User: The target is a Microcompartments protein from Aminomonas paucivorans, possibly one domain of it.

Target sequence: MDKALAVVELISVARGVAAADEMLKGGDVTLHVSCSVCPGKYLIVAGGQVGAVKSALKTGLAAGAEAVTDSLLLPNAHPDLFPALSGATDPGALASLGVVETMSGPAAVEGADAAAKAARVRLLEIRLGRGLGAKALFSFTGDVSEVRTAAKAAENLIAPKGLLVDLTVIPRPHKDLLPFVV

Starting binder, a nanobody: QVQLVESGGGLVQAGGSLRLSCAVSGRTSNAANSGWFRQAPGKEREFVATINVFIDYTLYADSVKGRFTISRDTAKNMVFLQMNSLKIEDTALYYCAVGPTDRINFKNPEIEFDYWGQGTQVTVSS

Predicted starting complex, target first:
Amino acid sequence: MDKALAVVELISVARGVAAADEMLKGGDVTLHVSCSVCPGKYLIVAGGQVGAVKSALKTGLAAGAEAVTDSLLLPNAHPDLFPALSGATDPGALASLGVVETMSGPAAVEGADAAAKAARVRLLEIRLGRGLGAKALFSFTGDVSEVRTAAKAAENLIAPKGLLVDLTVIPRPHKDLLPFVV
Amino acid sequence: QVQLVESGGGLVQAGGSLRLSCAVSGRTSNAANSGWFRQAPGKEREFVATINVFIDYTLYADSVKGRFTISRDTAKNMVFLQMNSLKIEDTALYYCAVGPTDRINFKNPEIEFDYWGQGTQVTVSS
């Protein structure tokens, strides 16, 4: 079971493919995300045991060199991140809804981790790129007080760095909204 | 509380060398990112170098690559910048900074640093 995540964002697709290859060679890791995102960026998310992920990240950063724009290491990632990244979440009953939009993929992954750790919420999605250009988002649900606590934890981490685009909490989302936020 | 004190600045002739030091005190359990930044009069503060000892990674600004070397002595909680082949355009106030281990922002490294020193002046004369 993967415990750690590394996230690398690059401004070059060709360099990104090479960096992903070096990460796989540099540690016993699983790629969860390795894809181009508009405009011409590349995003890599790799998971595994912490030592393997550290080793993979080091080799990936070396291979990406000047093309790397952002990176993140989560040595103890919240378990909910993994289904949320793959789109394999069980939404359950939609209670209060939190949505956080960020300037980068690494910021969304870091924020989602902080949100899940700060309160009793369920992560619904971590969307990296798809329809967001270079931006990202993550969403979560739970009791309104838990969603507000989780949203605040993410905001405190992301906003001071200038990486928060927008944040919203919907205490009682309409029941027909669920298919469009999972 | 984290405190940073830079030293080692001064006046040096072009082509010469200086070694800057930064003493880091206080609780630094998450301060594996260390960096040097500089600000010339009338200009914005700019990135010089960063080192992350957690993943053993260094990054340099193009303008100093090959001439400057950043290092860290974690046992003594010190950060260093060895500056060789100094040019007049290297004249600036040099700041030491430290930040947490989890992030490296390569486009805007400054945003990952929480604690800053007051700076040490380097003046390069012709």

Every structure and every effect discussed here is computed, not measured: the effects rest on how a structure prediction model scores the interface. First variant: A32Y + R103Y + F106Y, made on the starting design. What happens?

Model: Numbering runs sequentially along each chain. Binder residue A32, in CDR1, has no steady contact with the target. R103, in CDR3, forms salt bridges with the target's D70 and E110 and packs against L72 and E110, though the target's K161, also positive, is close by. F106, also in CDR3, packs on the target's L61, V68, T69 and D70, and its backbone hydrogen-bonds with that of T69.

The variant is predicted to bind much worse, so the starting design remains the best design so far. The model settles on no reliable pose, so new contacts can't be read. One likely factor is the loss of R103's positive charge between two acidic target residues, but three edits came together and none can be singled out.

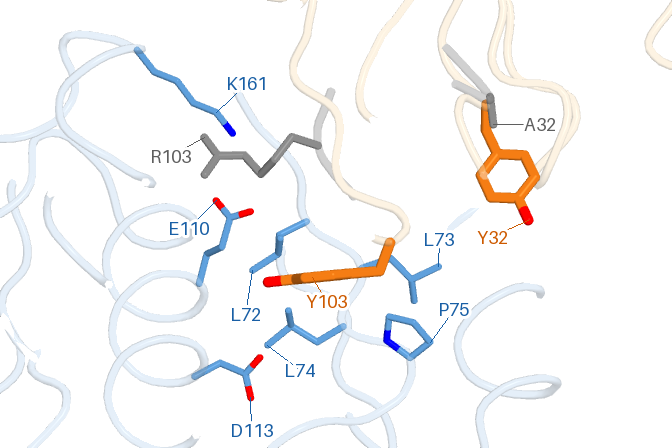
A32Y and R103Y near target residues L72, L73, E110 and K161, with the old side chains in gray, the new ones in orange and the target's residues in blue. These views use one predicted model apiece and draw its polar contacts as dashes; the text counts only contacts that most of the models share.

User: What about R103M + I104E + F106H, again on the starting design?

Model: R103 and F106 have the contacts just described. Between them, binder residue I104 meets the target's S71 through backbone hydrogen bonds, not through its side chain.

This one is a far poorer predicted binder, and it is set aside. Again the pose is too uncertain to show what the new residues touch. Methionine, like tyrosine, can't replace arginine's charge, which may contribute, though the edits can't be separated.

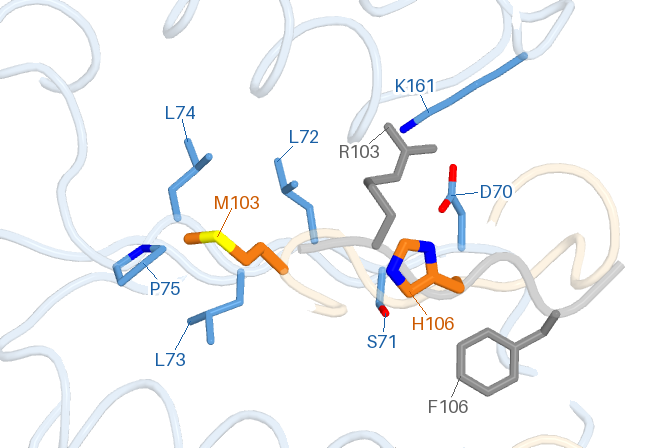
R103M and F106H near target residues D70, S71, L72 and K161.

User: Take R103Y by itself, then, on the same starting design.

Model: This tests one position: the arginine that pairs with the target's D70 and E110 becomes an uncharged aromatic residue.

By the model, the variant is much less likely to bind, and the starting design stays in place. No dependable pose emerges for Y103. Since this is the only edit, the drop belongs to it, at least in this design. The probable reason is the lost charge: tyrosine can pack and hydrogen-bond, but it can't form a salt bridge with an acidic residue.

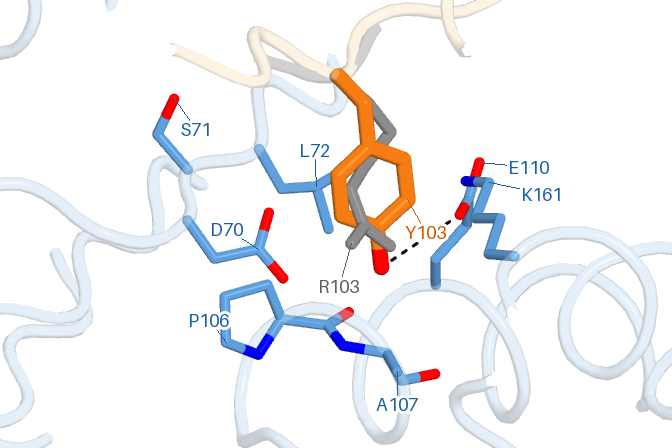
R103Y near target residues D70, L72, P106, E110 and K161.

User: And I104F alone, on the starting design?

Model: I104 holds the target's S71 through its backbone, so a new side chain could in principle leave those bonds intact.

The edit is expected to reduce affinity, plainly but less severely than the variants above, and it is not kept. The model gives no trustworthy pose, so the contacts don't explain the result. Phenylalanine's extra bulk may be hard to accommodate while the rest of the loop is unchanged.

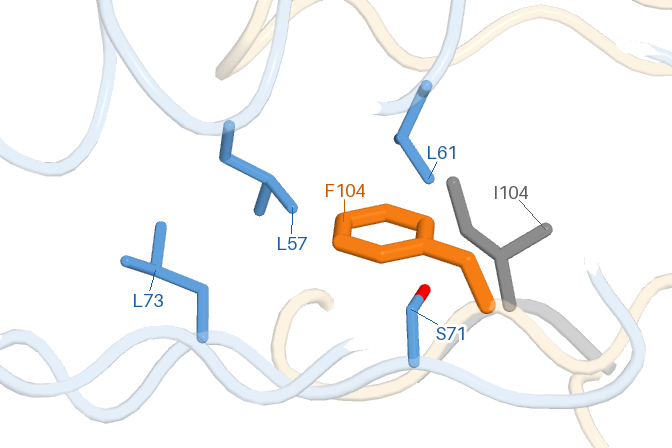
I104F near target residues L57, L61, S71 and L73.

User: Next, I55V + Y57L + D102E on the starting design.

Model: I55 and Y57 sit in CDR2 and pack on the target's L57 and L61, which lie on one helix. D102, in CDR3, shares a backbone hydrogen bond with the target's L73, and its negative charge lies close to that of E110.

The variant is predicted to bind much worse, and the starting design still leads. The new residues have no reliable placement. Y57L removes an aromatic ring facing L61, which may matter, but the three edits can't be told apart.

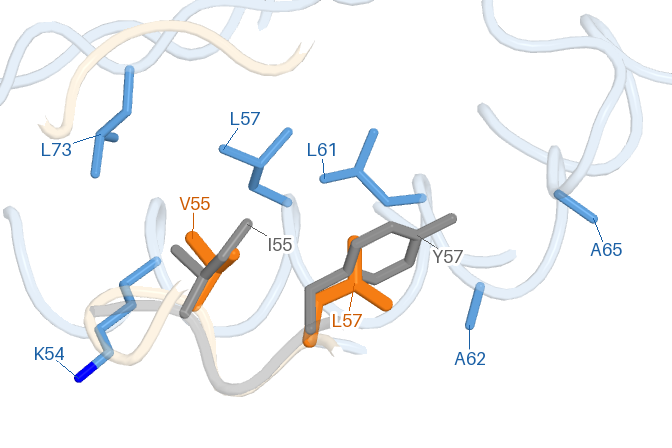
I55V and Y57L near target residues K54, L57, L61 and L73.

User: What does N52M + D102G + I104F do to the starting design?

Model: N52, in CDR2, has no steady target contact. D102 and I104 hold the target's L73 and S71 through their backbones, with D102's acid near E110.

This is a better predicted binder than the starting design, and it becomes the best design so far. Both backbone links survive, M52 just reaches the target's L61, and I55 now also packs on K58. D102G takes a negative charge away from E110, which probably eases repulsion. I104F lowers the prediction when made alone, so its effect seems to depend on its surroundings, and credit for the gain can't be assigned to any one edit.

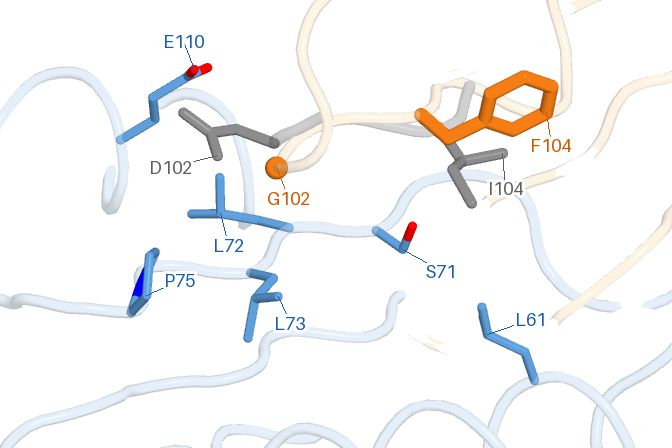
D102G and I104F near target residues L61, S71, L73 and E110.

User: On that new best design, try T101S.

Model: T101 is in CDR3, beside G102, and has no steady contact with the target.

This single edit is expected to enhance affinity by a large margin, and it is carried forward. S101 hydrogen-bonds to the target's E110. Elsewhere, the binder's D114 forms a salt bridge with the target's K161, and I111 bonds to K161 through its backbone. There are losses too: R103 gives up its salt bridge with D70 and its packing on L72, and F104 loses one of its backbone bonds to S71. Serine is smaller than threonine but keeps the hydroxyl, so the loop may settle more easily against the target.

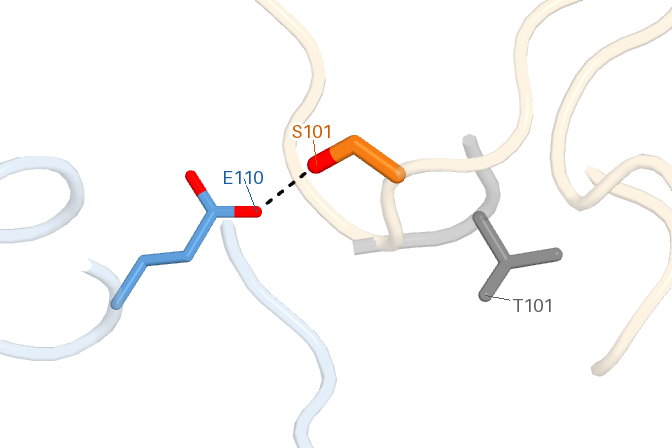
T101S near target residue E110.

User: Now Y57W + R103K + D114E on the best design so far.

Model: Here Y57 packs on the target's L61 and A62, and its side chain hydrogen-bonds to the backbone of L61. R103 keeps its salt bridge with E110 and packs on P106, E110 and L163. D114 pairs with K161.

By the model, this variant is much less likely to bind, so it is dropped. The pose is unreliable. R103K and D114E both preserve charge, so charge alone doesn't account for the fall. Tryptophan's larger size and lack of tyrosine's hydroxyl may be part of it, but the edits weren't separated.

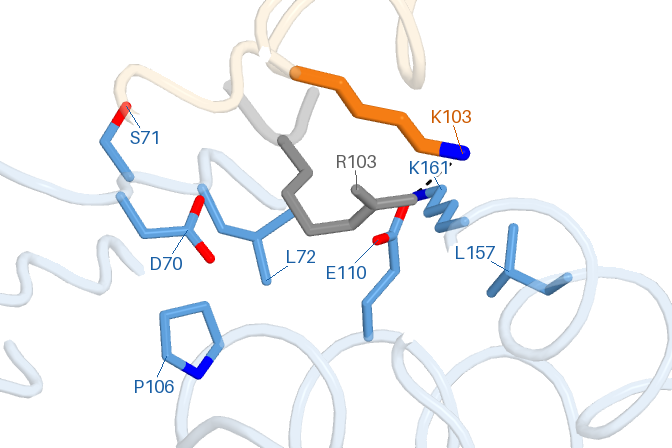
R103K near target residues D70, L72, P106, E110 and K161.

User: What if position 104 goes back, with F104I on the best design so far?

Model: F104 shares a backbone hydrogen bond with the target's S71.

The reversal makes a far poorer predicted binder, so F104 stays. I104 keeps the same backbone bond, and R103 even regains its salt bridge with D70 and its packing on L72. But M52 no longer packs on the target's L61, and Y57 loses both its hydrogen bond there and its packing on A62. The larger aromatic side chain may help support the neighbouring loops in this design, unlike in the starting one.

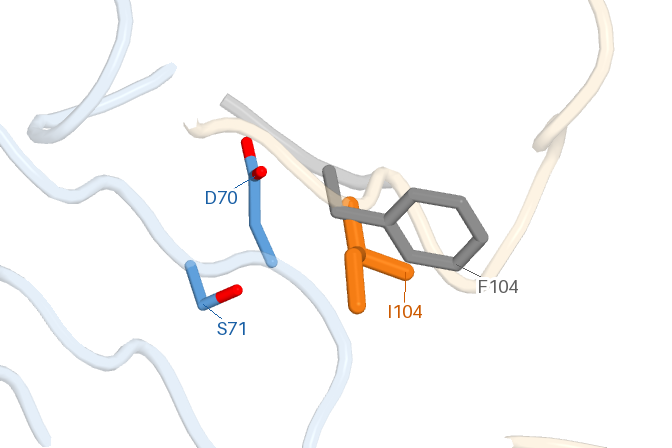
F104I near target residues D70 and S71.

User: And G102N + F104Q + F113L, on the same design?

Model: G102 and F104 make backbone hydrogen bonds with the target's L73 and S71. F113, near the end of CDR3, only grazes K161.

The variant is predicted to bind much worse, and the best design so far is unchanged. Both backbone bonds persist, N102 adds packing on L73, and R103 recovers its salt bridge with D70. Against that, I55 loses K58, Y57 loses A62, R103 loses P106, and L113 has no steady contact. Replacing aromatic F104 with a polar residue is a plausible cause, though not an isolated one.

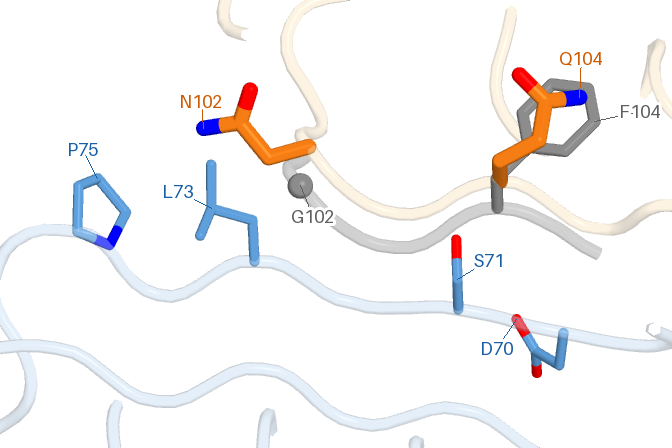
G102N and F104Q near target residues D70, S71, L73 and P75.

User: How about N30S + R103L + F104Y on the best design so far?

Model: N30, in CDR1, has no steady target contact. R103 pairs with the target's E110, and F104 holds S71 through its backbone.

Affinity is expected to be greatly reduced, and nothing is carried forward. With no dependable pose, the new contacts remain unknown. Leucine can't form the salt bridge that arginine makes with E110, which is one likely contributor among three simultaneous edits.

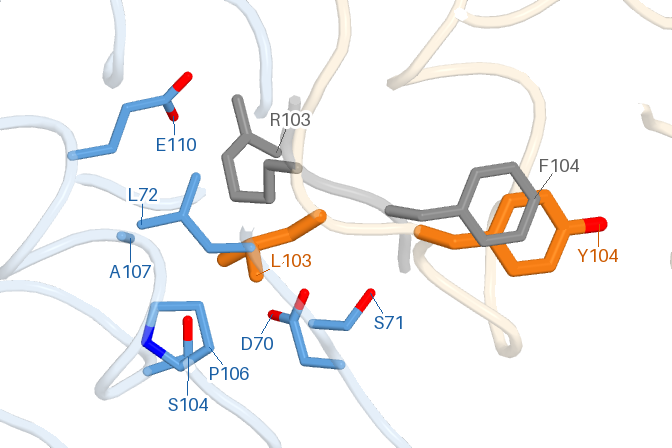
R103L and F104Y near target residues D70, S71, L72, P106 and E110.

User: Then D114G alone, on the best design so far.

Model: D114, late in CDR3, forms a salt bridge with the target's K161.

The result is a much poorer predicted binder, so D114 is retained. G114 has no steady target contact. I111 and E112 now pack on K161, and R103 pairs with D70 again, but Y57 loses its bond to the backbone of L61 and S101 its bond to E110. The likeliest reason is the loss of a negative charge facing a lysine, which the other gains don't make up for.

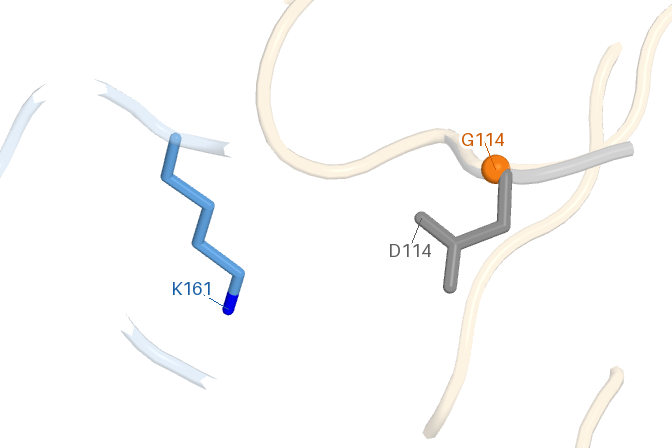
D114G near target residue K161.

User: Y57P, also by itself, on the same design?

Model: Y57 packs on the target's L61 and A62 and hydrogen-bonds to the backbone of L61.

The model rates this variant much less likely to bind, and Y57 stays. Its pose can't be trusted in detail. Proline has neither the aromatic ring nor the hydroxyl that tyrosine uses here, a simple explanation for a loss that belongs to this edit alone.

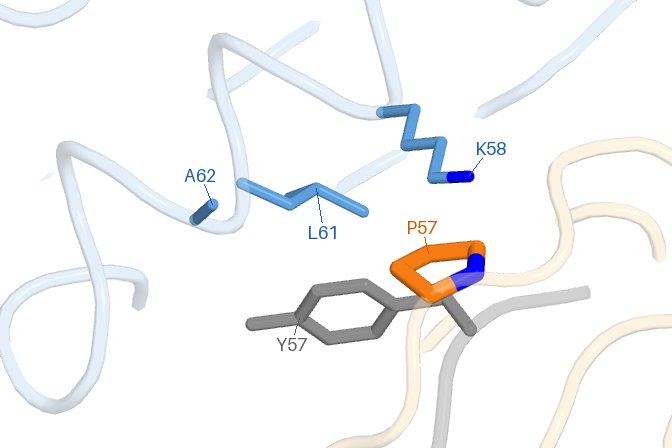
Y57P near target residues K58, L61 and A62.

User: Consider F54A + R103Y + K107R on the best design so far.

Model: F54, in CDR2, packs on the target's L73. R103 pairs with E110 and packs on P106, E110 and L163, with K161's like charge nearby. K107, in CDR3, packs on T69.

This variant is predicted to bind better, and it becomes the best design so far. Y103 hydrogen-bonds to the target's D70 and S104 and packs on D70, L72, P106, A107, E110, K161 and L163. R107 keeps the packing on T69, A54 makes only slight contact with K54 and L73, and D56 forms a salt bridge with K58. Some contacts go: M52 with L61, S101 with E110, and I111's backbone bond to K161. Tyrosine can combine aromatic packing with hydrogen bonding, which may now outweigh the lost charge. Alone in the starting design, R103Y does badly, so context matters, and the three edits share the credit.

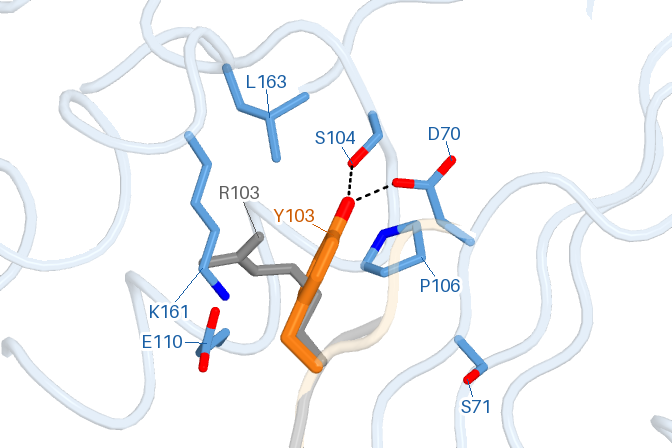
R103Y near target residues D70, S104, P106, E110, K161 and L163.

User: On this design, what does G102Q change?

Model: G102 meets the target's L73 through a backbone hydrogen bond.

Predicted binding is essentially unchanged, so the edit is not adopted. Q102 keeps that same backbone bond and adds no steady contact. An uncharged side chain seems to be tolerated here because the link doesn't depend on it.

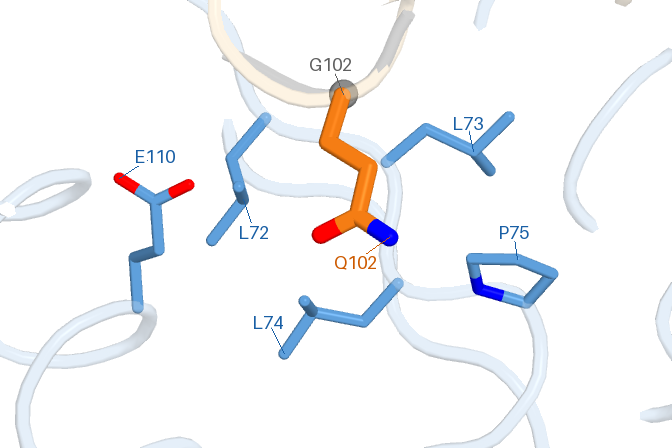
G102Q near target residues L72, L73 and E110.

User: And I55M + G102S + Y103M on the best design so far?

Model: I55 packs on the target's K54, L57 and K58, G102 bonds to L73 through its backbone, and Y103 has the broad set of contacts described above.

The variant is a far poorer predicted binder and is rejected. No firm pose shows what replaces those contacts. Methionine at 103 has neither an aromatic ring nor a hydroxyl, a probable part of the problem, but the edits are not separated.

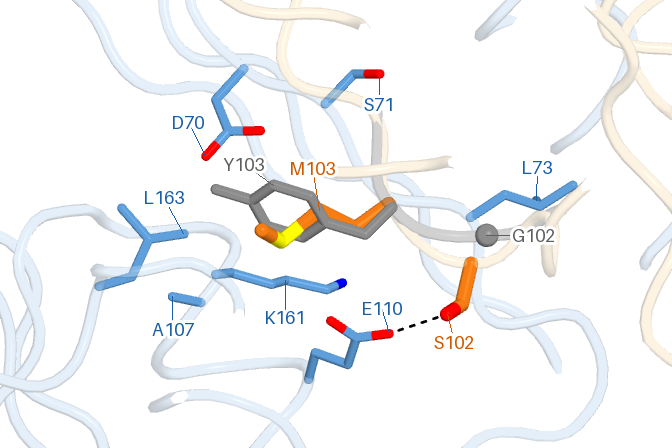
Y103M and G102S near target residues D70, L73, A107, E110 and K161.

User: Which design is the best overall, and how does it differ from the start?

Model: It is the design carrying N52M + F54A + T101S + D102G + R103Y + I104F + K107R, and it is predicted to bind far better than the starting nanobody.

Final binder: QVQLVESGGGLVQAGGSLRLSCAVSGRTSNAANSGWFRQAPGKEREFVATIMVAIDYTLYADSVKGRFTISRDTAKNMVFLQMNSLKIEDTALYYCAVGPSGYFNFRNPEIEFDYWGQGTQVTVSS

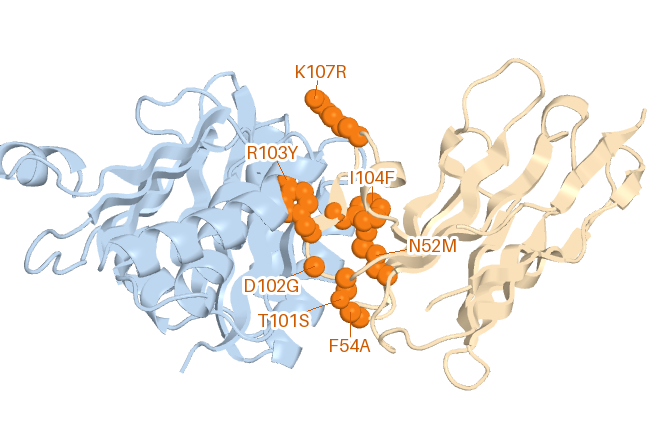
The whole final complex, with the target in pale blue, the binder in pale orange and the side chains that differ from the start as orange spheres.

User: So what does this target want from a binder?

Model: The predictions favor two contact regions. In CDR2, I55 offers a greasy side chain to the target's K54, L57 and K58, D56 gives K58 a negative partner, and Y57 supplies a ring and a hydroxyl at L61 and A62. Y57P fails alone, and leucine and tryptophan fail there in company, so tyrosine is the safest choice.

In CDR3, the backbones of 102, 104 and 106 line up hydrogen bonds with L73, S71 and T69. Position 102 seems to want no charge: glycine and glutamine are about equal. F106 adds aromatic packing, and both variants that replace it do badly, though never in isolation. F104 suits the improved designs but not the starting one. Serine at 101 helps clearly, even though its bond to E110 is absent from the final design.

Position 103 depends most on context. Arginine suits the starting loop, while tyrosine works in the final design, reaching from D70 to L163. Methionine and leucine appear only in losing combinations. A positive residue at 107 keeps its packing on T69.

Finally, the target's K161 favors acidic partners. E112 pairs with it in the final design, and removing D114 is costly in an earlier one, though D114 has no direct contact in the final model. What to avoid, then, is stripping acids near K161, placing one at 102 near E110, or swapping Y57, and it is unwise to assume that an edit which fails in one loop will fail in another.